# Antibody replacements against a cold shock domain-containing protein

The target is a cold shock domain-containing protein from Gammaproteobacteria: MQRGDEYQPSDNLGGGEKTGSISDMVYSKGYGFIYSPGFDDNIFFHASGVEDNLFNDLHEGMDVCFSVERGNRGLVATGVKKV

We start from this antibody Fv, its heavy (H:) and light (L:) chains each numbered sequentially: VH: QVQLVQSGAEVRKPGASVKVSCKASGDTLSKPDFSWVRQAPGQGLEWMGSIYTFIDRIAYAQKFQGRVTITADESTSTAYMELSSLRSEDTAIYYCARSTFRQSEFVSWGKGTLVTVSS VL: DIQMTQSPSTLSASIGDRVTITCRASEGIRDELAWYQQKPGKAPKLLIYKASKLDSGAPSRFSGSGSGTDFTLTISSLQPDDFATYYCQQELDAYSTFGGGTKLEIK

Backbone model:
Amino acid sequence: MQRGDEYQPSDNLGGGEKTGSISDMVYSKGYGFIYSPGFDDNIFFHASGVEDNLFNDLHEGMDVCFSVERGNRGLVATGVKKV
Amino acid sequence: QVQLVQSGAEVRKPGASVKVSCKASGDTLSKPDFSWVRQAPGQGLEWMGSIYTFIDRIAYAQKFQGRVTITADESTSTAYMELSSLRSEDTAIYYCARSTFRQSEFVSWGKGTLVTVSS
Amino acid sequence: DIQMTQSPSTLSASIGDRVTITCRASEGIRDELAWYQQKPGKAPKLLIYKASKLDSGAPSRFSGSGSGTDFTLTISSLQPDDFATYYCQQELDAYSTFGGGTKLEIK
Repeated sequence: MQRGDEYQPSDNLGGGEKTGSISDMVYSKGYGFIYSPGFDDNIFFHASGVEDNLFNDLHEGMDVCFSVERGNRGLVATGVKKV
Repeated sequence: QVQLVQSGAEVRKPGASVKVSCKASGDTLSKPDFSWVRQAPGQGLEWMGSIYTFIDRIAYAQKFQGRVTITADESTSTAYMELSSLRSEDTAIYYCARSTFRQSEFVSWGKGTLVTVSS
Repeated sequence: DIQMTQSPSTLSASIGDRVTITCRASEGIRDELAWYQQKPGKAPKLLIYKASKLDSGAPSRFSGSGSGTDFTLTISSLQPDDFATYYCQQELDAYSTFGGGTKLEIK
């Protein structure tokens, strides 16, 4: 079991498509967050990570599917689309 | 709770550049977003651009694209705005304003920096 | 660029009046609109955010309404401290625009 200052995510980085629900939308700044049960924290996504440029059609509570990758500041959702 | 301290007034000749600083203090938020808004004498507020440090993005108003550069030093909580190729119509008070990563509204404003451009 | 058309540009009113100022966006902005008050020689002060939410530092006589493209700031009973210039502001997809302002003057 790892201890110390180093963060090491225990989430589902691999293995294809994930599902979740949008927890927050920050339309003014062009990003949002997704709740997904397999992850310790809500997952950040940019408007550019939403398929077909449909960011403005998403809203809080909407079910989505997505892929996850590691960004500079933690996990980032990509390929975000409505289920 | 957050105080924004701007650098002092500046006088410049046409064609020069000016750089204004804005230091945030008093708030524990880790990554403030900074915006620059100017106001010419007797005129309204004009958004120039913003740096969104949470998402590493900079946006500039079309009018200022190519003349304005906005930067931030996260270690000192200080934002900078540099305006180049100055003209007399750039004479204005330059405000910095701060928002949080979840809210876009400008809850904190600096007192403004007067920039005077005269020959 | 989203344009914000604010009206009237100047408004004369008496203490105790109900005052209404409007702001129209050139395209839908949901509720992503703020209202600011500015007095001469001072920085703007936030009054309303998210179209209708009162900032904790703003008097309760101020209220905001609207969504989409049409927004209203209301002062229910004008006080001497309310003679100022008012600005609406939108921010969408990282870009922002202010309205042209409404100067509220004593009649």

Every structure we discuss is a computed prediction, and every outcome is calculated from its interface rather than measured.

## H:S104Y, L:R30Q, L:D93Q and L:A94P

These replacements are predicted to impair binding, so the starting design remains our baseline. They span CDR-H3, CDR-L1 and CDR-L3, but neither design docks reliably, leaving no contacts to explain the result.

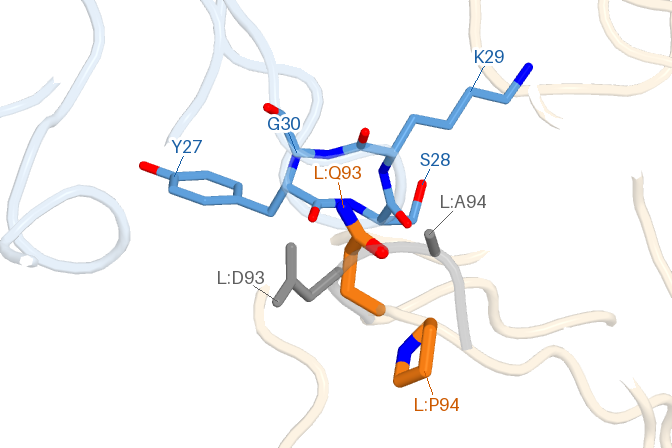
L:D93Q and L:A94P, old side chains gray and new ones orange, with target Y27, S28 and K29 in blue. The close-ups each come from a single predicted structure, whose polar contacts are dashed; the text counts only contacts that most of the models share.

## H:I55K, L:R30T, L:E32D and L:D93L

Here predicted binding is essentially unchanged, and we keep the baseline. Charges are redistributed over CDR-H2, CDR-L1 and CDR-L3, still without a dependable pose.

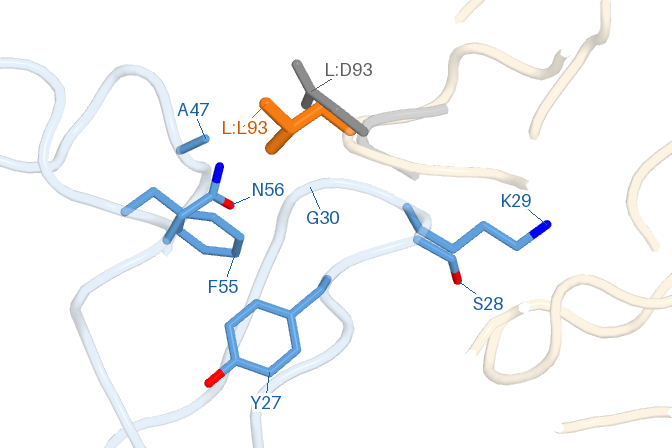
L:D93L with target Y27, S28 and K29.

## H:I55K, H:F101R and L:L92V

This variant is predicted to bind worse. Two hydrophobic heavy-chain residues become positively charged and a CDR-L3 leucine shrinks. With the placement uncertain, we cannot say which matters.

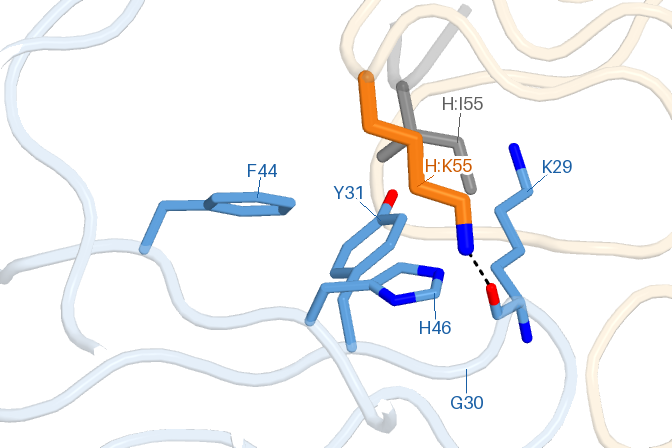
H:I55K with target Y31, F44 and H46.

## H:F101Y, L:E91D and L:A94L

This set is expected neither to help nor to hurt, and is not kept. CDR-H3 gains a hydroxyl, CDR-L3 gets a shorter acid and a larger hydrophobe, and the pose remains unresolved.

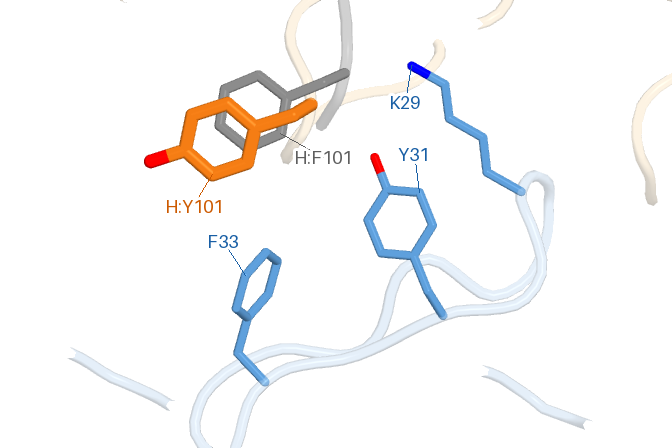
H:F101Y with target K29, Y31 and F33.

## H:S104A, L:R30K and L:D93E

Predicted binding is greatly improved, and this variant becomes the baseline. We now have a credible pose. In CDR-L1, L:K30 lies against target Y27 and hydrogen-bonds to the backbone of target N56. Lysine plausibly suits this spot, offering a hydrocarbon stem to the ring and an amine to the backbone.

H:A104 only grazes target V26, S28 and K29, and L:E93 brushes target S28. Because the replacements arrive together, we cannot credit the lysine alone.

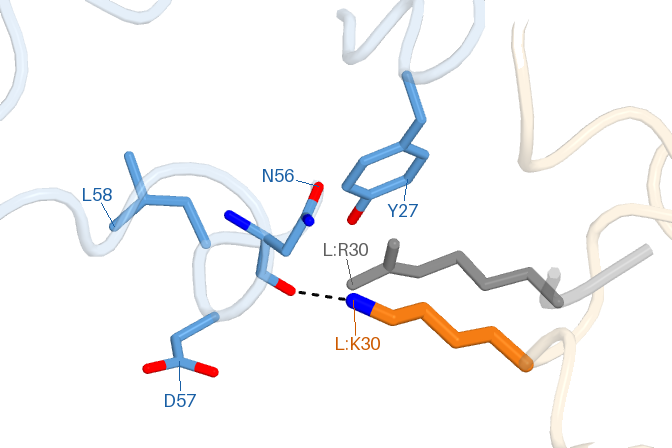
L:R30K with target Y27 and N56.

## H:F54K, H:A104W, L:L92E and L:E93T

These are expected to hurt badly, and the reliable pose disappears. In the baseline, H:F54 of CDR-H2 nestles against target Y31, F33 and F44, while L:L92 of CDR-L3 rests on target Y27. Putting charges on these aromatic surfaces is probably costly, although the bulky tryptophan could also interfere.

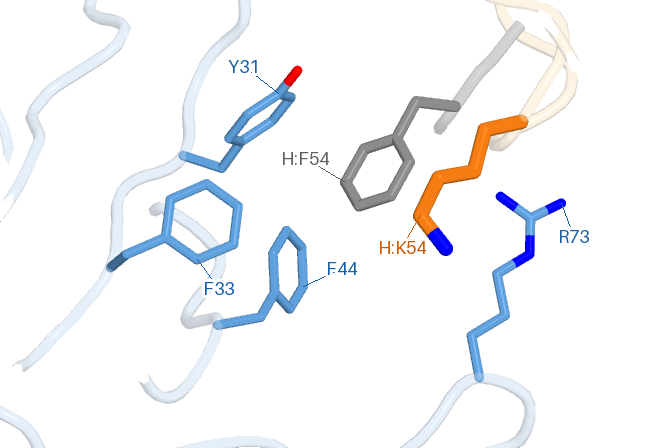
H:F54K laid onto the baseline pose, with target Y31, F33, F44 and R73.

## H:Y52F, H:F101Y, H:Q103S and H:V107D

This variant is predicted to bind more tightly, so we carry all four forward. H:F52 still leans on target K29, and H:S103 keeps a backbone hydrogen bond to it. H:Y101, like the phenylalanine before it, meets target F33 and makes a backbone hydrogen bond to target Y31. H:107 has no lasting target contact either way. These unchanged contacts do not explain the gain.

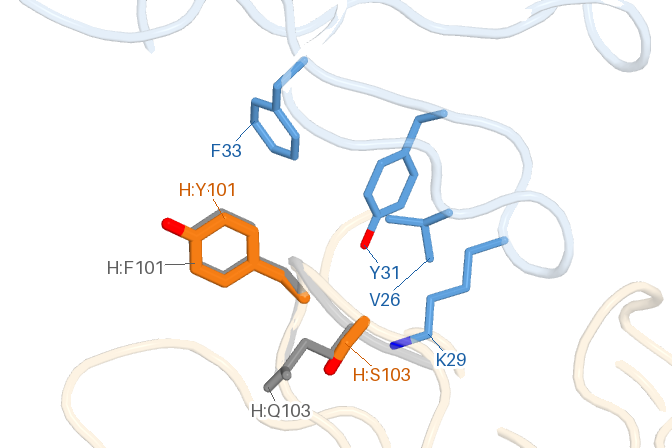
H:F101Y and H:Q103S with target K29, Y31 and F33.

## H:R57T, H:T100H and H:R102K

Together these are predicted to improve binding, and they join the baseline. H:57 makes no steady target contact before or after, and H:H100 preserves a backbone hydrogen bond to target K29. H:K102 stays against target F33 but gives up the arginine's salt bridge to target D24. That bridge is apparently dispensable, though the source of the gain is unclear.

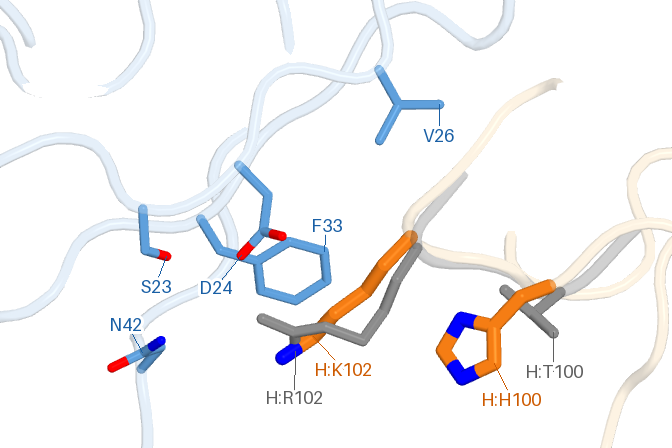
H:R102K and H:T100H with target D24, V26 and F33.

## H:F54N, H:K102H, H:S103G and L:E32D

Predicted binding is sharply reduced, with no trustworthy pose. A small, polar asparagine probably cannot cover target Y31, F33 and F44 as H:F54 does. But the other replaced residues touch target F33, K29 and Y27, respectively, so the cost may be shared.

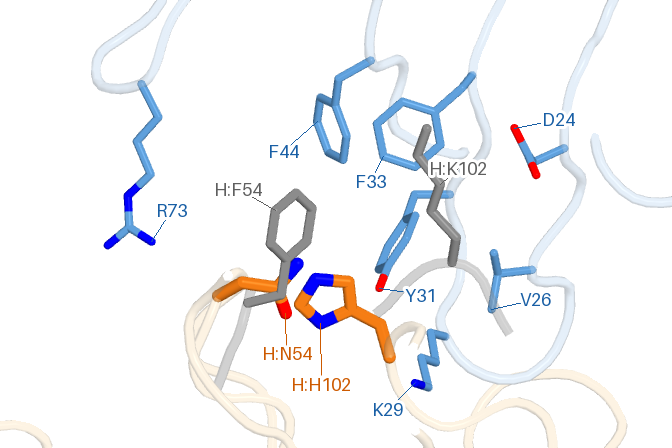
H:F54N and H:K102H laid onto the baseline pose, with target Y31, F33 and F44.

## H:K31L, L:E93Q and L:Y95P

The variant is predicted to bind about as well as the baseline, which we keep. H:L31 now brushes target R73, L:Q93 still grazes target S28, and L:95 remains without steady contact. Elsewhere, H:D33 settles against target K29 and H:T53 gains a backbone hydrogen bond to target R73. Notice that extra contacts need not bring a benefit.

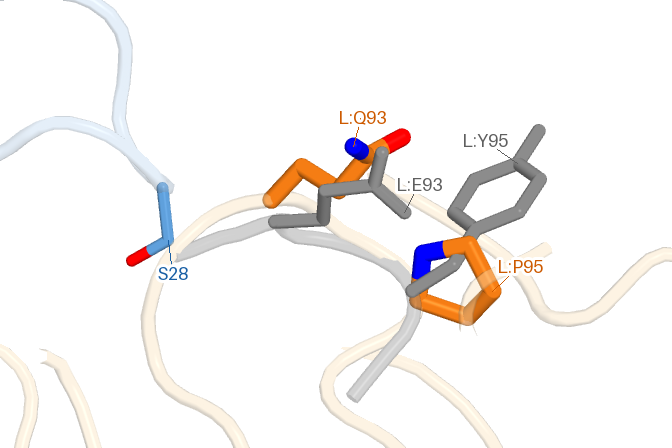
L:E93Q and L:Y95P with target S28.

## H:F52L, H:I55Y, H:Y101M and L:K30R

This combination is predicted to bind far more weakly. H:L52 and H:M101 retain their predecessors' contacts. H:Y55, however, trades target Y31 for target H46, and neighboring H:F54 loses its packing against target Y31 and F33. L:R30 keeps target Y27 but drops the bond to target N56. Disturbed aromatic packing is a likely cause, and new polar contacts with target R73 do not compensate.

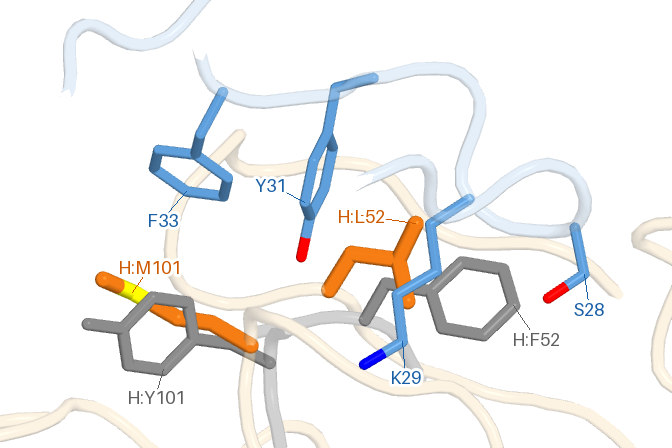
H:Y101M and H:F52L with target K29, Y31 and F33.

## H:K31S, H:I55L and L:L92G

These replacements are predicted to impair binding severely. H:L55 still meets target Y31 and F44, and H:S31 merely skims target R73. The clearest loss is at L:G92, which gives up both the packing against target Y27 and the main-chain hydrogen bond with target S28. Glycine removes the side chain and may loosen the loop; new hydrogen bonds from L:E32 bring no rescue.

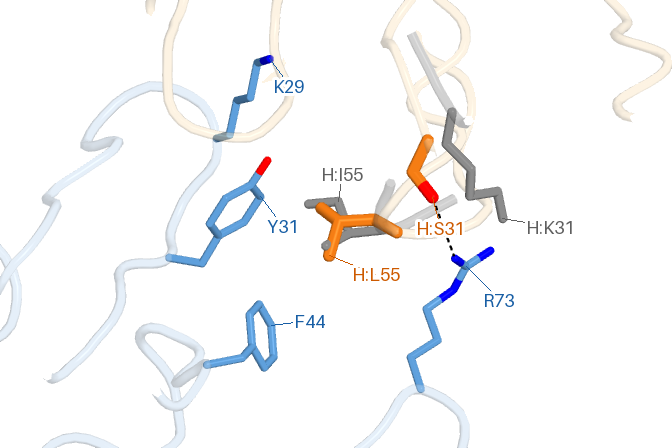
H:I55L and H:K31S with target Y31, F44 and R73.

## H:I58V, L:L92I and L:A94L

Predicted binding is reduced. H:58 has no steady target contact. L:I92 loses the leucine's hold on target Y27 and S28, suggesting that shape matters here as well as hydrophobicity. L:L94 picks up a backbone bond to target S28 and reaches target K29. Meanwhile, H:S99 loses its hydrogen bond to target K29, and L:K50 its salt bridge to target E60.

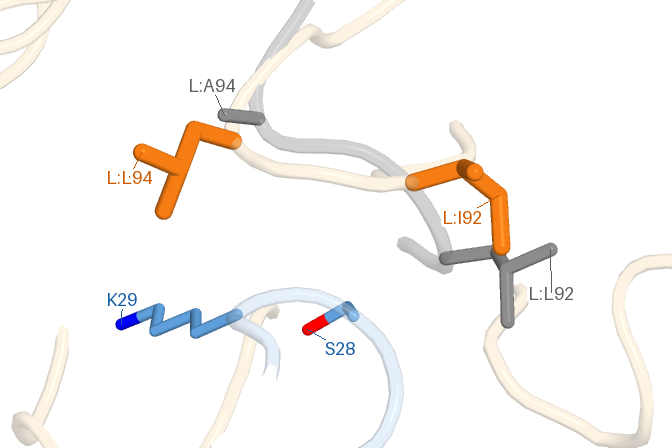
L:A94L and L:L92I with target S28 and K29, the baseline laid onto the new pose.

## H:F52I, H:F54L and H:A104V

We expect these to hurt binding. H:I52 and H:L54 keep the same partners, H:V104 now presses on target K29, and H:K102 forms a salt bridge to target D24. The contacts offer no clear explanation, though aliphatic side chains may cover these surfaces less fully than rings do.

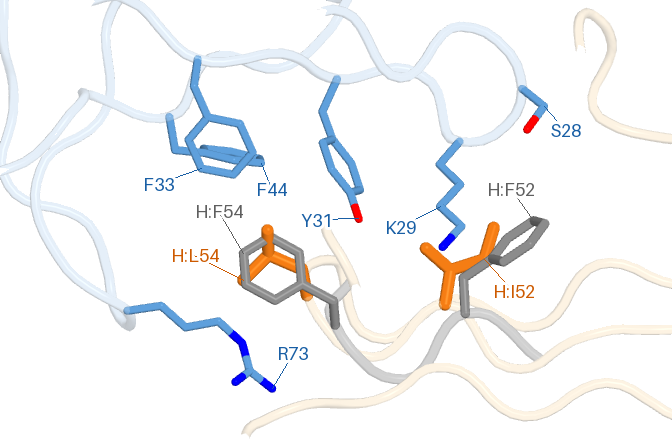
H:F54L and H:F52I with target K29, Y31, F33 and F44.

## H:F52Y, H:S99Q, L:K30V and L:A94S

This variant is predicted to bind much worse. H:Y52 and H:Q99 still engage target K29, but that lysine loses its salt bridge with H:D33 and its backbone bond from H:H100. Perhaps the longer glutamine disturbs the arrangement. L:V30 stays on target Y27 but has no amine for target N56, and a new backbone bond between L:S94 and target S28 does not make up the difference.

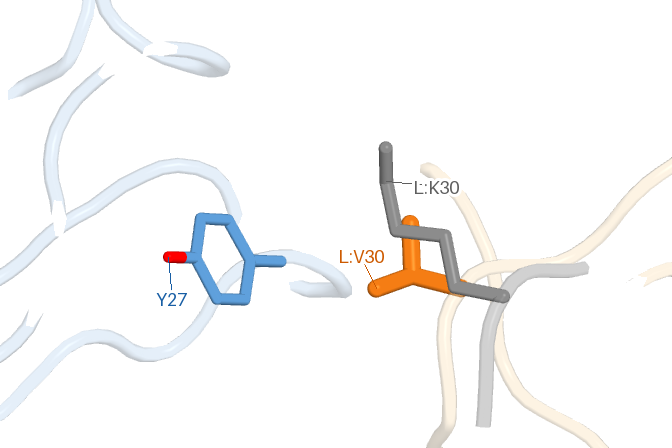
L:K30V with target Y27, the baseline laid onto the new pose.

## H:S99G, H:S103R and L:A94F

Predicted binding falls steeply. H:G99 lacks the hydroxyl that bonds to target K29. H:R103 keeps its backbone bond but brings positive charge near that lysine, while L:F94 adds a ring against it. Lost bonding, repulsion or crowding could each contribute, and H:I55 also slips off target F44.

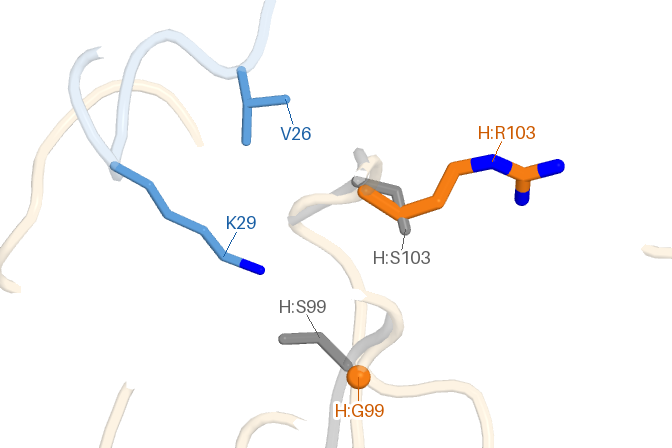
H:S103R and H:S99G with target V26 and K29.

## H:K31V, H:F54G and H:Y101W

These are expected to hurt greatly, and the antibody no longer docks convincingly. Glycine deletes the ring that covers target Y31, F33 and F44. That is our leading suspect, although the larger tryptophan may also fit poorly beside target F33.

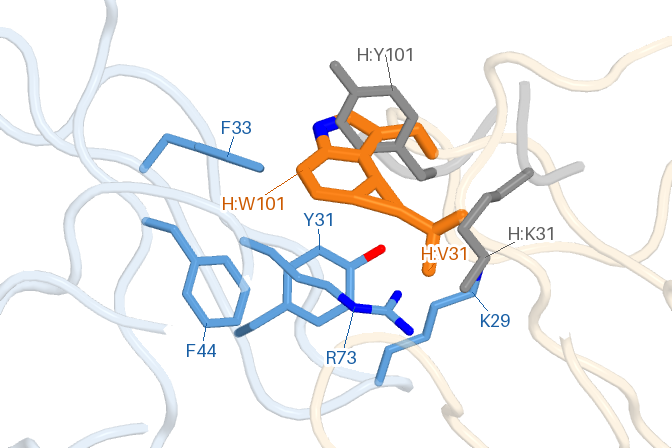
H:Y101W and H:K31V with target Y31, F33 and R73.

## H:K102V, H:S103D and L:K50W

The variant is predicted to bind much more weakly, and in a different pose. In CDR-L2, the salt bridge from L:K50 to target E60 gives way to tryptophan packing against target F33 and F44. H:V102 and H:D103 exchange their predecessors' contacts with target F33 and K29 for glancing ones. The new ring may be drawing the antibody into a poorer orientation.

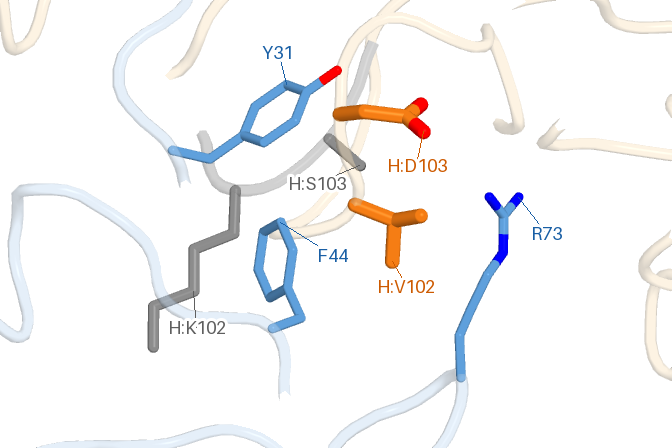
H:K102V and H:S103D with target Y31, F44 and R73, the baseline laid onto the new pose.

## The replacements carried forward

Our best design carries H:Y52F, H:R57T, H:T100H, H:F101Y, H:R102K, H:Q103S, H:S104A, H:V107D, L:R30K and L:D93E. It has a well-defined modelled interface and is predicted to bind far better than the start.

Its sequence is: VH: QVQLVQSGAEVRKPGASVKVSCKASGDTLSKPDFSWVRQAPGQGLEWMGSIFTFIDTIAYAQKFQGRVTITADESTSTAYMELSSLRSEDTAIYYCARSHYKSAEFDSWGKGTLVTVSS VL: DIQMTQSPSTLSASIGDRVTITCRASEGIKDELAWYQQKPGKAPKLLIYKASKLDSGAPSRFSGSGSGTDFTLTISSLQPDDFATYYCQQELEAYSTFGGGTKLEIK

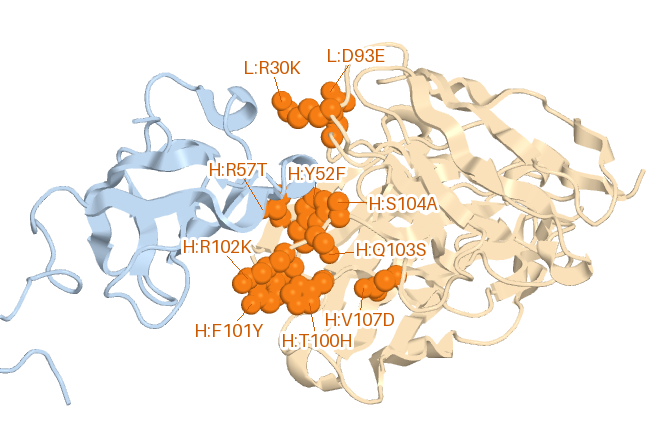
The final complex, target pale blue and binder pale orange, with side chains that differ from the start as orange spheres.

## What this target wants

The predictions favor hydrophobic cover for target Y31, F33 and F44, led by the ring of H:F54 and supported by H:I55, H:Y101 and H:K102. Around target K29, they favor an acid at H:33, a small hydroxyl at H:99, a ring at H:52, and backbone bonds from H:100 and H:103.

Target Y27 appears best served by L:K30, L:E32 and L:L92, with the lysine also bonding to target N56 and the leucine's backbone to target S28. Salt bridges from H:D56 to target R73 and from L:K50 to target E60 complete the interface.

Since replacements always come in groups, individual preferences remain inferences. Still, the predictions argue against small or polar residues at H:54, losing the leucine at L:92 or the lysines at L:30 and L:50, and adding bulk or positive charge around target K29.